Q: What surface does this antibody Fv cover on its target, phosphoglycerate mutase from Curtobacterium?

The target sequence: MLCTWVSHPEVTVDPTVRIQDWGLSPVGRARAAHIATLFPQPLRIVSSSERKALDTAGIIAGQWGSEFEVDEDLGEMDRSATGYLDPREFEPTVDAFFAEPHRSARGWERAIDAQSRVERAVRRIAAQTPERGIAFIAHGGVGALLLASLRREPISRALDQPAMGSSFAFDPQDWTALSSWEHVG

The starting binder: VH: QVQLVQSGAEVKKPGSSVKVSCKASGGTFRTSSISWVRQAPGQGLEWMGGIFVFDDTTNYAQKFQGRVTITADESTSTAYMELSSLRSEDTAVYYCARGYSGDFGSSNLYVWGQGTMVTVSS VL: QSVLTQPPSVSGAPGQRVTISCTGGNSNIGDGNFVHWYQQLPGAAPKLLIYGNNNRSSGVPDRFSGSQSGTSASLAITGLQADDEADYYCQSGDSSGNYVFFGGGTQLTVL

Predicted structure:
Amino acid sequence: MLCTWVSHPEVTVDPTVRIQDWGLSPVGRARAAHIATLFPQPLRIVSSSERKALDTAGIIAGQWGSEFEVDEDLGEMDRSATGYLDPREFEPTVDAFFAEPHRSARGWERAIDAQSRVERAVRRIAAQTPERGIAFIAHGGVGALLLASLRREPISRALDQPAMGSSFAFDPQDWTALSSWEHVG
Amino acid sequence: QVQLVQSGAEVKKPGSSVKVSCKASGGTFRTSSISWVRQAPGQGLEWMGGIFVFDDTTNYAQKFQGRVTITADESTSTAYMELSSLRSEDTAVYYCARGYSGDFGSSNLYVWGQGTMVTVSS
Amino acid sequence: QSVLTQPPSVSGAPGQRVTISCTGGNSNIGDGNFVHWYQQLPGAAPKLLIYGNNNRSSGVPDRFSGSQSGTSASLAITGLQADDEADYYCQSGDSSGNYVFFGGGTQLTVL
């Protein structure tokens, strides 16, 4: 069984809107439609509960004529303690998040906790339909954490996605990454 | 199988309101969208608005803004459309239709209710 | 006046090919928004026929096909049959993704 982790494509950033409520930009919507064409056949779709992931999953589901599921444990690391940070504050905070996985960066969910949360969710979801491929529609940050786990490597920002709208393949039975990140959308 | 069953026909006077229900069965209601589309006698389809059930995001066509309210009740898998300040031009068949996405512009409408005739006459 | 323009009617003989156009603009079809097509038989609710420009809904025969180019979309029906006599509507959205537009509808007559 082949599973694919897909990070959402480009979002419209609006500092006056809660981050979880940011939707895809027009470019992001076009990339999500393109992602749907990259699979040889429709897969089971499981999305995080954030708007950007829901938008992505809905576009893919619409192209396939299928439905999608939501699991909130696929969400990005919880950054509600800071809310929106401009890039000059955001990037160092992300560096700290990955560099010290057992410590909270500015009140954010710890990287080790986020990794454990996503691992448990992926294992539970995959066990429900062990014979079916699954497209997990989620995020780059926790995707890097999942990838570290699948490779049995330390958590590191070196495993971060190259761009929004990236994917990697993995085998949830063997718990093994089958590819690195590829920018697909 | 996904099905949508709507409430029965209504006869209303000008200036009143109507509330049409749309009960969904089958599929996953929480991640669906429900659009409302009307069709006046001998006329084409006209989108009125829709709701994405997961987070209650609603959008209304400009023509109906201020007169239409769309809601959903997850516990009963039922969506509602209420149109106020009715006039004779509102005489039409009102359909609910199920889609996949909170991006209403991208969503196809893959299942339709049977339609509800609303007649507005004095 | 509809944002998406369809011819009011088209006709064809059994076995022939007909096309139904759907013309929009840069802020809808031209901005990469999907086009969907619906068939409405007399007295019935609309039924999804083609979605995402060119994908057939379940149970739709392959003689129905959709295409999109630039600011326009087209529904083609080959091997025309009497049962194809219906109204056909295209649907697309606006560039924001928030709104839905239907074409004005096309009445297909099979002669």
């Amino acid at each position: 069984m082949l599973c694919t982790w897909v990070s959402h494509p480009e979002v419209t950033v609006d500092p006056t809107v809660r981050i979880q409520d940011w939707g895809l930009s027009p470019v992001g919507r076009a990339r999500a439609a393109h992602i749907a064409t990259l699979f040889p056949q429709p897969l089971r779709i499981v999305s995080s509960s954030e708007r950007k992931a829901l938008d992505t999953a809905g576009i893919i589901a619409g192209q396939w004529g299928s439905e999608f599921e939501v699991d909130e444990d696929l969400g990005e690391m919880d950054r509600s303690a800071t809310g929106y940070l401009d890039p000059r504050e955001f990037e160092p905070t992300v560096d700290a998040f990955f560099a010290e996985p057992h410590r909270s960066a500015r009140g954010w969910e710890r990287a080790i906790d986020a990794q454990s949360r996503v691992e448990r969710a992926v294992r539970r979801i995959a066990a429900q339909t062990p014979e079916r491929g699954i497209a997990f529609i989620a995020h780059g940050g926790v995707g890097a954490l999942l990838l570290a786990s699948l490779r049995r490597e330390p958590i590191s920002r070196a495993l971060d996605q190259p761009a929004m709208g990236s994917s990697f393949a993995f085998d949830p039975q063997d718990w093994t990454a089958l590819s690195s990140w590829e920018h697909v959308g | 199988q996904v099905q949508l069953v709507q409430s029965g026909a209504e006869v209303k006077k000008p200036g009143s309101s109507v509330k049409v229900s749309c009960k969904a069965s089958g599929g996953t209601f929480r991640t669906s969208s429900i659009s409302w589309v009307r069709q006046a006698p001998g006329q084409g389809l006209e989108w009125m608005g829709g709701i994405f059930v997961f987070d209650d995001t609603t959008n209304y066509a400009q023509k109906f803004q201020g007169r239409v309210t769309i809601t959903a009740d997850e516990s009963t898998s039922t969506a509602y459309m209420e149109l106020s300040s009715l006039r004779s031009e509102d005489t039409a068949v009102y359909y609910c239709a199920r889609g996949y996405s909170g991006d209403f512009g991208s969503s196809n409408l893959y299942v339709w209710g049977q339609g509800t005739m609303v007649t507005v006459s004095s | 006046q509809s944002v998406l323009t369809q011819p009011p009617s088209v006709s064809g003989a059994p076995g022939q090919r007909v096309t139904i156009s759907c013309t929009g603009g840069n802020s809808n079809i031209g901005d990469g928004n999907f086009v969907h097509w619906y068939q409405q038989l007399p007295g019935a609710a609309p039924k999804l026929l083609i979605y995402g420009n060119n994908n057939r809904s379940s149970g739709v025969p392959d003689r129905f096909s959709g295409s999109q180019s630039g600011t326009s979309a087209s529904l083609a029906i080959t091997g025309l049959q009497a049962d194809d006599e219906a109204d056909y509507y295209c649907q697309s959205g606006d560039s924001s993704g928030n709104y839905v537009f239907f074409g004005g509808g096309t009445q297909l007559t099979v002669l």

A: It covers helical stretches around R29 and from R51 to W64, then the G65 to F68 loop and the strand after it. Structures and binding effects alike are computed predictions, not measurements. H: and L: mark the binder's heavy and light chains, target residues have no prefix, and numbering is sequential along each chain. The baseline is the best design so far.

Q: Should L:Y51L be avoided?

A: Yes, predicted binding drops. This framework tyrosine lies against G62, Q63, W64 and G65, and with leucine the complex cannot be placed reliably. A flat ring probably suits that glycine-rich surface better than a branched chain.

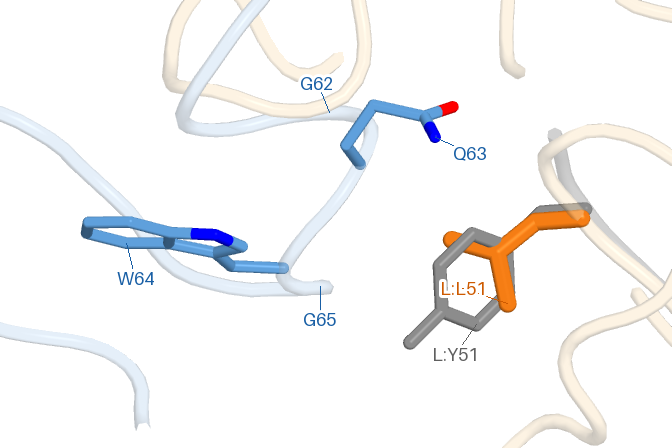
L:Y51L laid onto the baseline pose by G62, Q63, W64 and G65, with the old side chain gray, the new one orange and target residues blue. Dashes in these pictures mark polar contacts in a single prediction; a bond that most other predictions lack is treated as absent in the text.

Q: Could L:F34N boost predicted affinity?

A: No, it is predicted to reduce binding. In CDR-L1, the phenylalanine rests on A33, I59 and Q63. Asparagine leaves the pose uncertain, plausibly because a small polar group covers this largely nonpolar patch poorly.

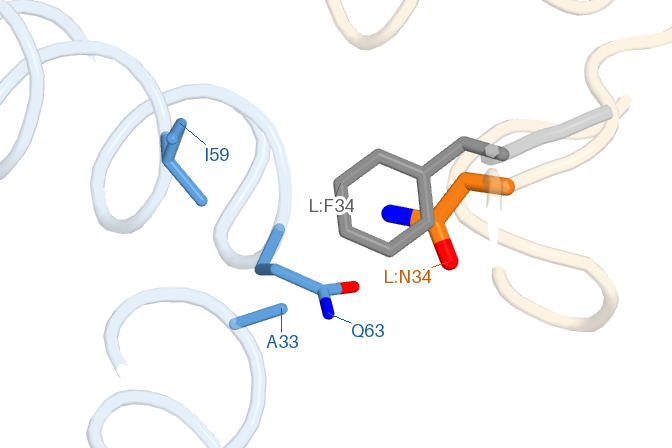
L:F34N with A33, I59 and Q63.

Q: Would an H:T28N variant lose its grip?

A: No, its predicted grip tightens greatly, and it becomes the baseline. This CDR-H1 residue keeps its backbone hydrogen bond to E67 and adds a bond to the backbone of F68, probably because the amide can reach it. Elsewhere, L:N55 gains a bond to Q63, while H:Y100 and L:Y51 give up some contacts.

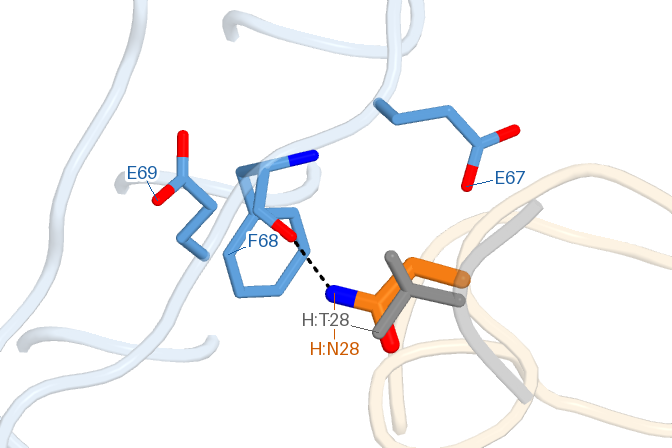
H:T28N with E67, F68 and E69.

Q: What would you anticipate from H:S32D?

A: A large decline in predicted binding. Neither residue touches the target steadily, yet H:R98 loses its salt bridge to E67 and H:Y100 leaves G65 and S66, although L:F34 gains contact with R29 and A30. The new charge in CDR-H1 may disturb the neighbouring CDR-H3.

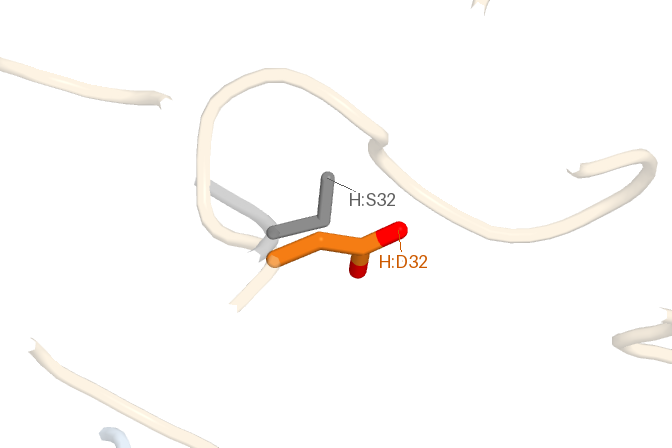
H:S32D, with no target residue close enough to draw.

Q: Quick check on H:F52L: gain, loss or wash?

A: A large predicted loss. The CDR-H2 phenylalanine sits against L54, whereas leucine only grazes R51. H:S101 also shifts from G58 to F68, and L:N55 loses its bond to Q63. Being hydrophobic is apparently not enough here.

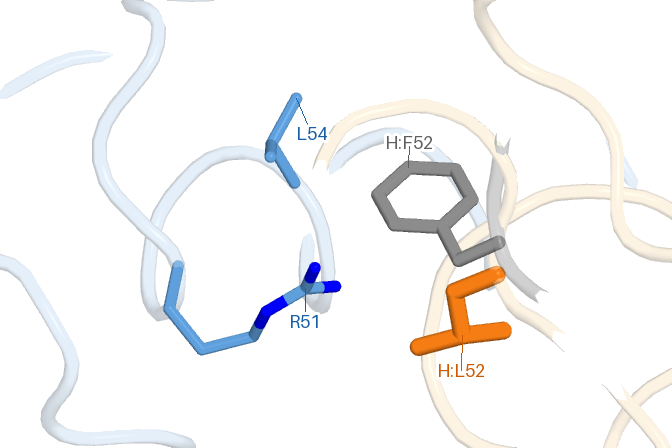
H:F52L with R51 and L54.

Q: Should H:D103E be avoided?

A: Yes, predicted binding falls sharply. The CDR-H3 aspartate forms a salt bridge with R29, and with glutamate no dependable pose emerges. The charge is unchanged, so the extra length probably spoils the fit.

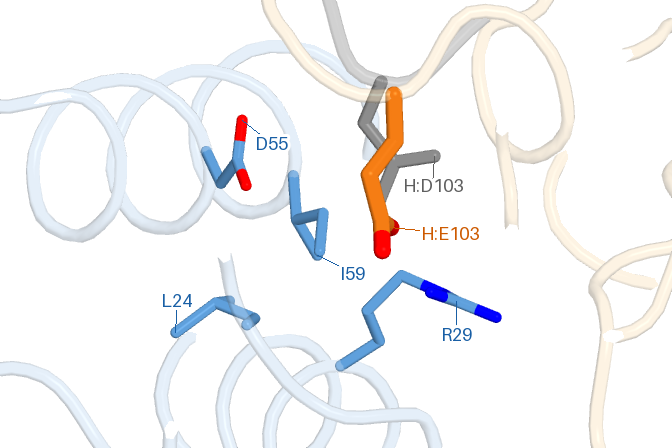
H:D103E laid onto the baseline pose by L24, R29, D55 and I59.

Q: Could L:D94M strengthen modelled binding?

A: No, it is expected to weaken it greatly. The CDR-L3 aspartate only brushes R29, and methionine makes no lasting contact. The backbone bond from L:S95 to R29 disappears, as do the contacts of L:Y51 and L:N55 with Q63. The aspartate may shape its loop or complement the arginine's charge.

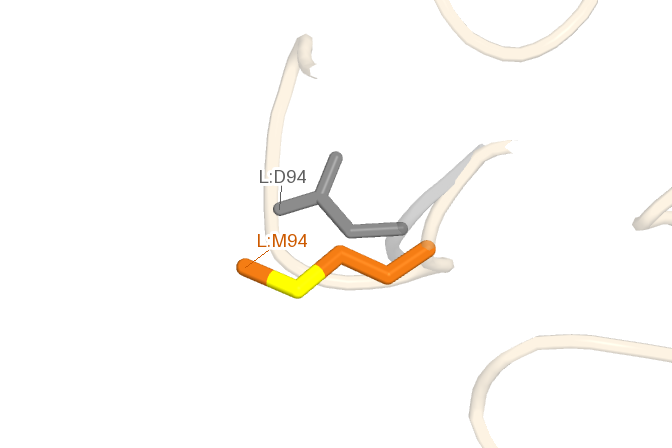
L:D94M, with the old binder laid onto the new pose and no target residue close enough to draw.

Q: Would the grip loosen with L:V100I?

A: No, it is predicted to tighten, and the edit joins the baseline. Neither side chain holds steady contact with the target, so the extra bulk in CDR-L3 presumably acts indirectly. H:Y100 regains its contact with E67 and its bond to the G65 backbone, and H:D103 settles against I59, though H:Y110 loses its bond to E67.

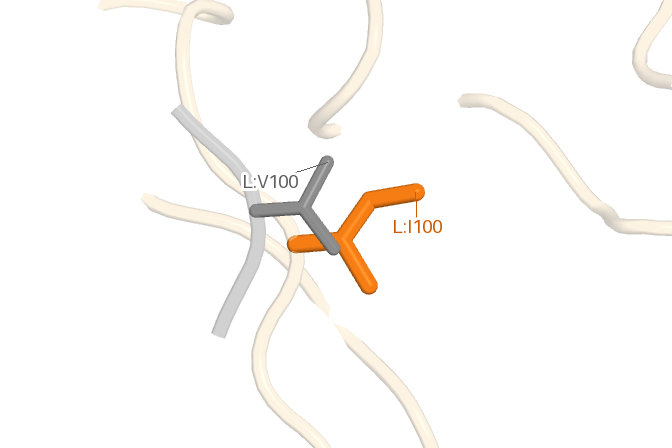
L:V100I, with no target residue close enough to draw.

Q: What do you expect from H:N108Q?

A: A predicted improvement, which is carried forward. Both amides hydrogen-bond to the backbone of G62, and H:Y110 recovers its bond to E67. The longer side chain may let CDR-H3 make both bonds at once.

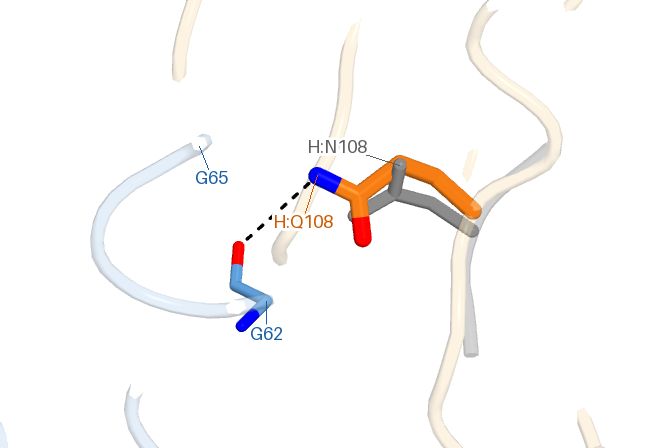
H:N108Q with G62 and G65.

Q: Is H:V53I a gain, a loss or a wash?

A: A predicted loss. Neither residue at this CDR-H2 position engages the target steadily, and the only change is added contact between H:D103 and R29. The contacts do not explain the decline.

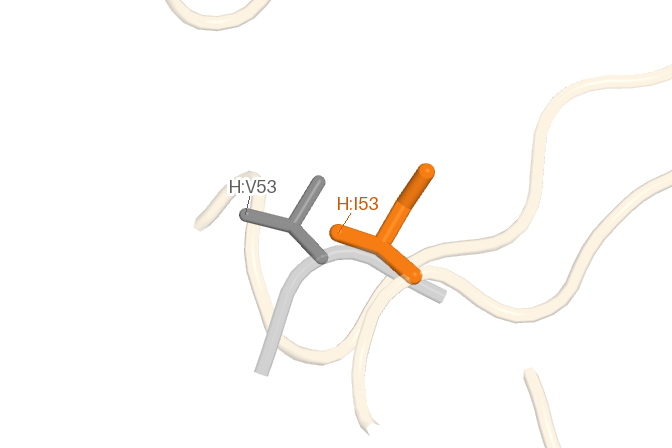
H:V53I, with no target residue close enough to draw.

Q: Is H:F52W one to avoid?

A: Yes, modelled binding drops steeply. The phenylalanine now touches both L54 and F68. Tryptophan keeps L54 but trades F68 for R51, and L:N33 loses its hydrogen bond to R29. With leucine also faring badly, the site seems to favor phenylalanine's particular size and shape.

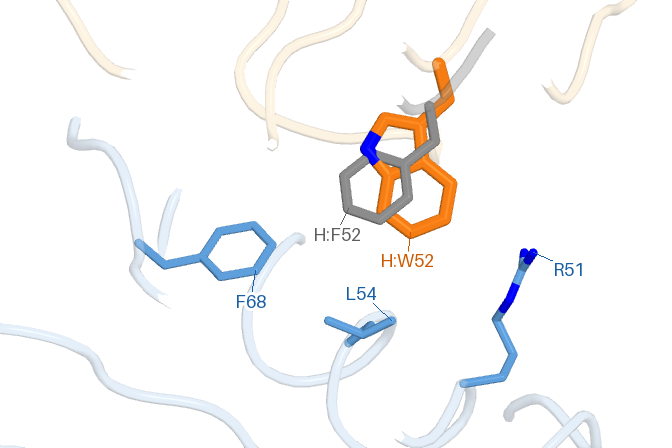
H:F52W with R51, L54 and F68.

Q: Could H:N28T raise computed affinity?

A: No, it is predicted to lower it greatly. Going back to threonine keeps the backbone bond to E67 and adds another to that residue, but gives up the bond to the F68 backbone. This supports the inference that reaching F68 is what makes asparagine valuable.

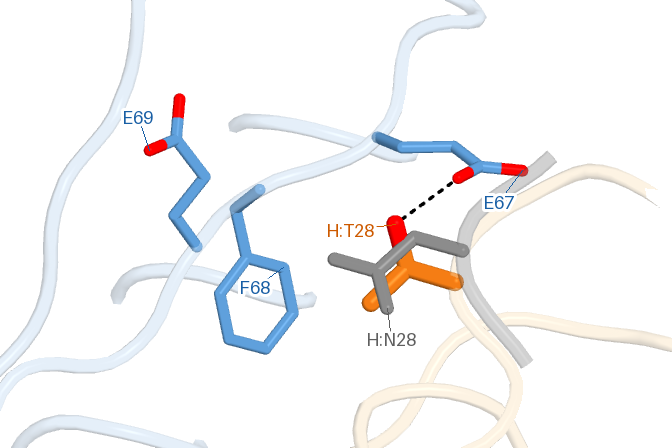
H:N28T with E67, F68 and E69.

Q: Would an H:Y100N variant lose its hold?

A: Yes, its predicted hold loosens. The CDR-H3 tyrosine spreads over G62, G65, S66 and E67 and bonds to the G65 backbone. Asparagine offers just a bond to the S66 backbone, and H:F52 loses touch with F68. That bond apparently cannot replace the ring's broad coverage.

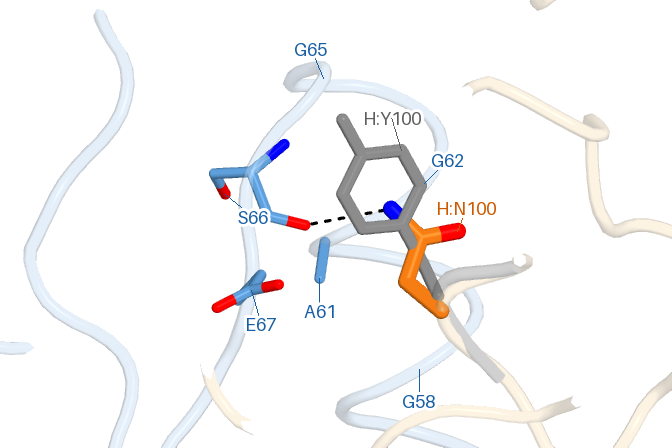
H:Y100N with G58, A61, G62, G65, S66 and E67.

Q: What would you anticipate from H:V53I, L:N55K and L:S95V together?

A: An improvement in predicted binding, and all three enter the baseline. In CDR-L2, L:N55 has no steady contact by this stage, while the longer lysine hydrogen-bonds to Q63. L:V95 keeps the serine's contact with P26 and its backbone bond to R29, and a nonpolar side chain may suit the proline. H:I53 still makes no steady contact. Its earlier loss alone suggests that the light chain edits help, but neither is isolated.

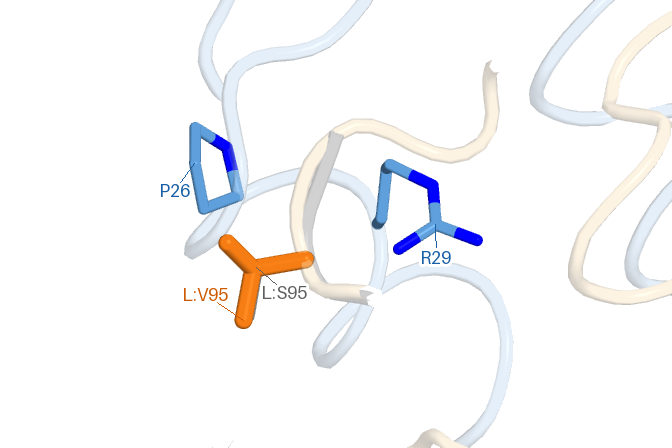
L:S95V with P26 and R29.

Q: H:G27N, H:N28W and H:Y100S together: gain, loss or wash?

A: A large predicted loss. Position H:27 loses its faint touch on E67, and H:W28 merely grazes E67, without the asparagine's bonds to E67 and F68. H:S100 only skims G62, S66 and F68. L:D94 and L:V95 also lose their backbone bonds to R29. The result fits earlier trials at H:28 and H:100, but no single edit can be blamed.

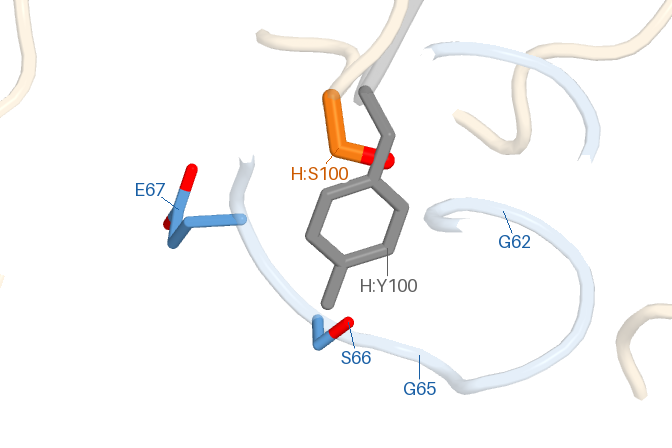
H:Y100S with G62, G65, S66 and E67.

Q: Should H:F54Y be avoided?

A: Not necessarily; it is predicted to be about neutral, and the baseline stays. Either CDR-H2 ring lies against S49, L54 and V70, so the hydroxyl seems tolerated without adding a contact.

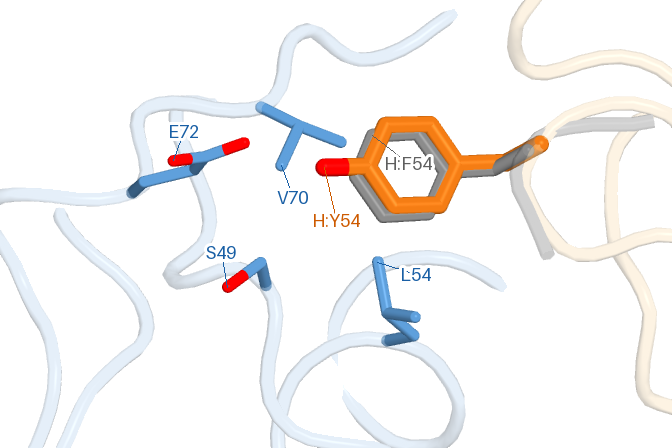
H:F54Y with S49, L54, V70 and E72.

Q: Which design is best overall?

A: The one carrying H:T28N, H:V53I, H:N108Q, L:N55K, L:S95V and L:V100I. It is predicted to bind far better than the start, with a confidently modelled interface.

Its sequence: VH: QVQLVQSGAEVKKPGSSVKVSCKASGGNFRTSSISWVRQAPGQGLEWMGGIFIFDDTTNYAQKFQGRVTITADESTSTAYMELSSLRSEDTAVYYCARGYSGDFGSSQLYVWGQGTMVTVSS VL: QSVLTQPPSVSGAPGQRVTISCTGGNSNIGDGNFVHWYQQLPGAAPKLLIYGNNKRSSGVPDRFSGSQSGTSASLAITGLQADDEADYYCQSGDVSGNYIFFGGGTQLTVL

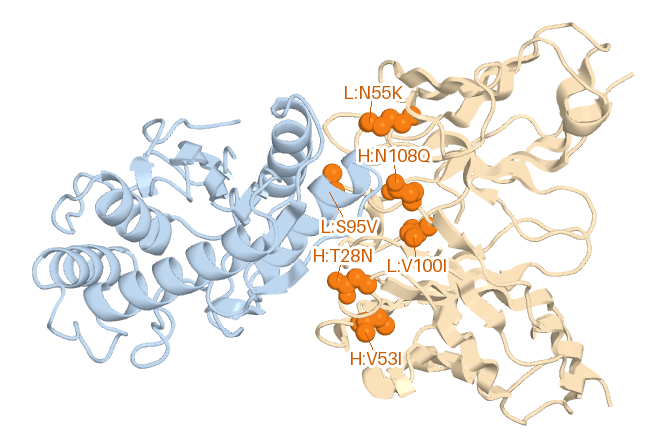
The whole final complex, with the target pale blue, the binder pale orange and side chains that differ from the start as orange spheres.

Q: What does this target want from a binder?

A: The predictions favor aromatic rings over its nonpolar and glycine-rich patches: phenylalanine at H:52 on L54 and F68, phenylalanine or tyrosine at H:54 on L54 and V70, phenylalanine at L:34 by A33 and Q63, and tyrosines at H:100 and L:51 around G65.

They also favor amides that reach exposed backbone, with H:N28 bonding to F68 and H:Q108 to G62. R29 prefers the short acid H:D103, with backbone bonds from L:D94 and L:V95. The salt bridges from H:D55 to R51 and H:R98 to E67 persist in the best design, though no trial edits either residue.

The predictions argue against replacing those rings with smaller side chains, enlarging H:F52, lengthening H:D103, putting an acid at H:32 or swapping L:D94 for methionine. Positions with no steady target contact deserve attention too, as the predicted benefit of isoleucine at L:100 shows.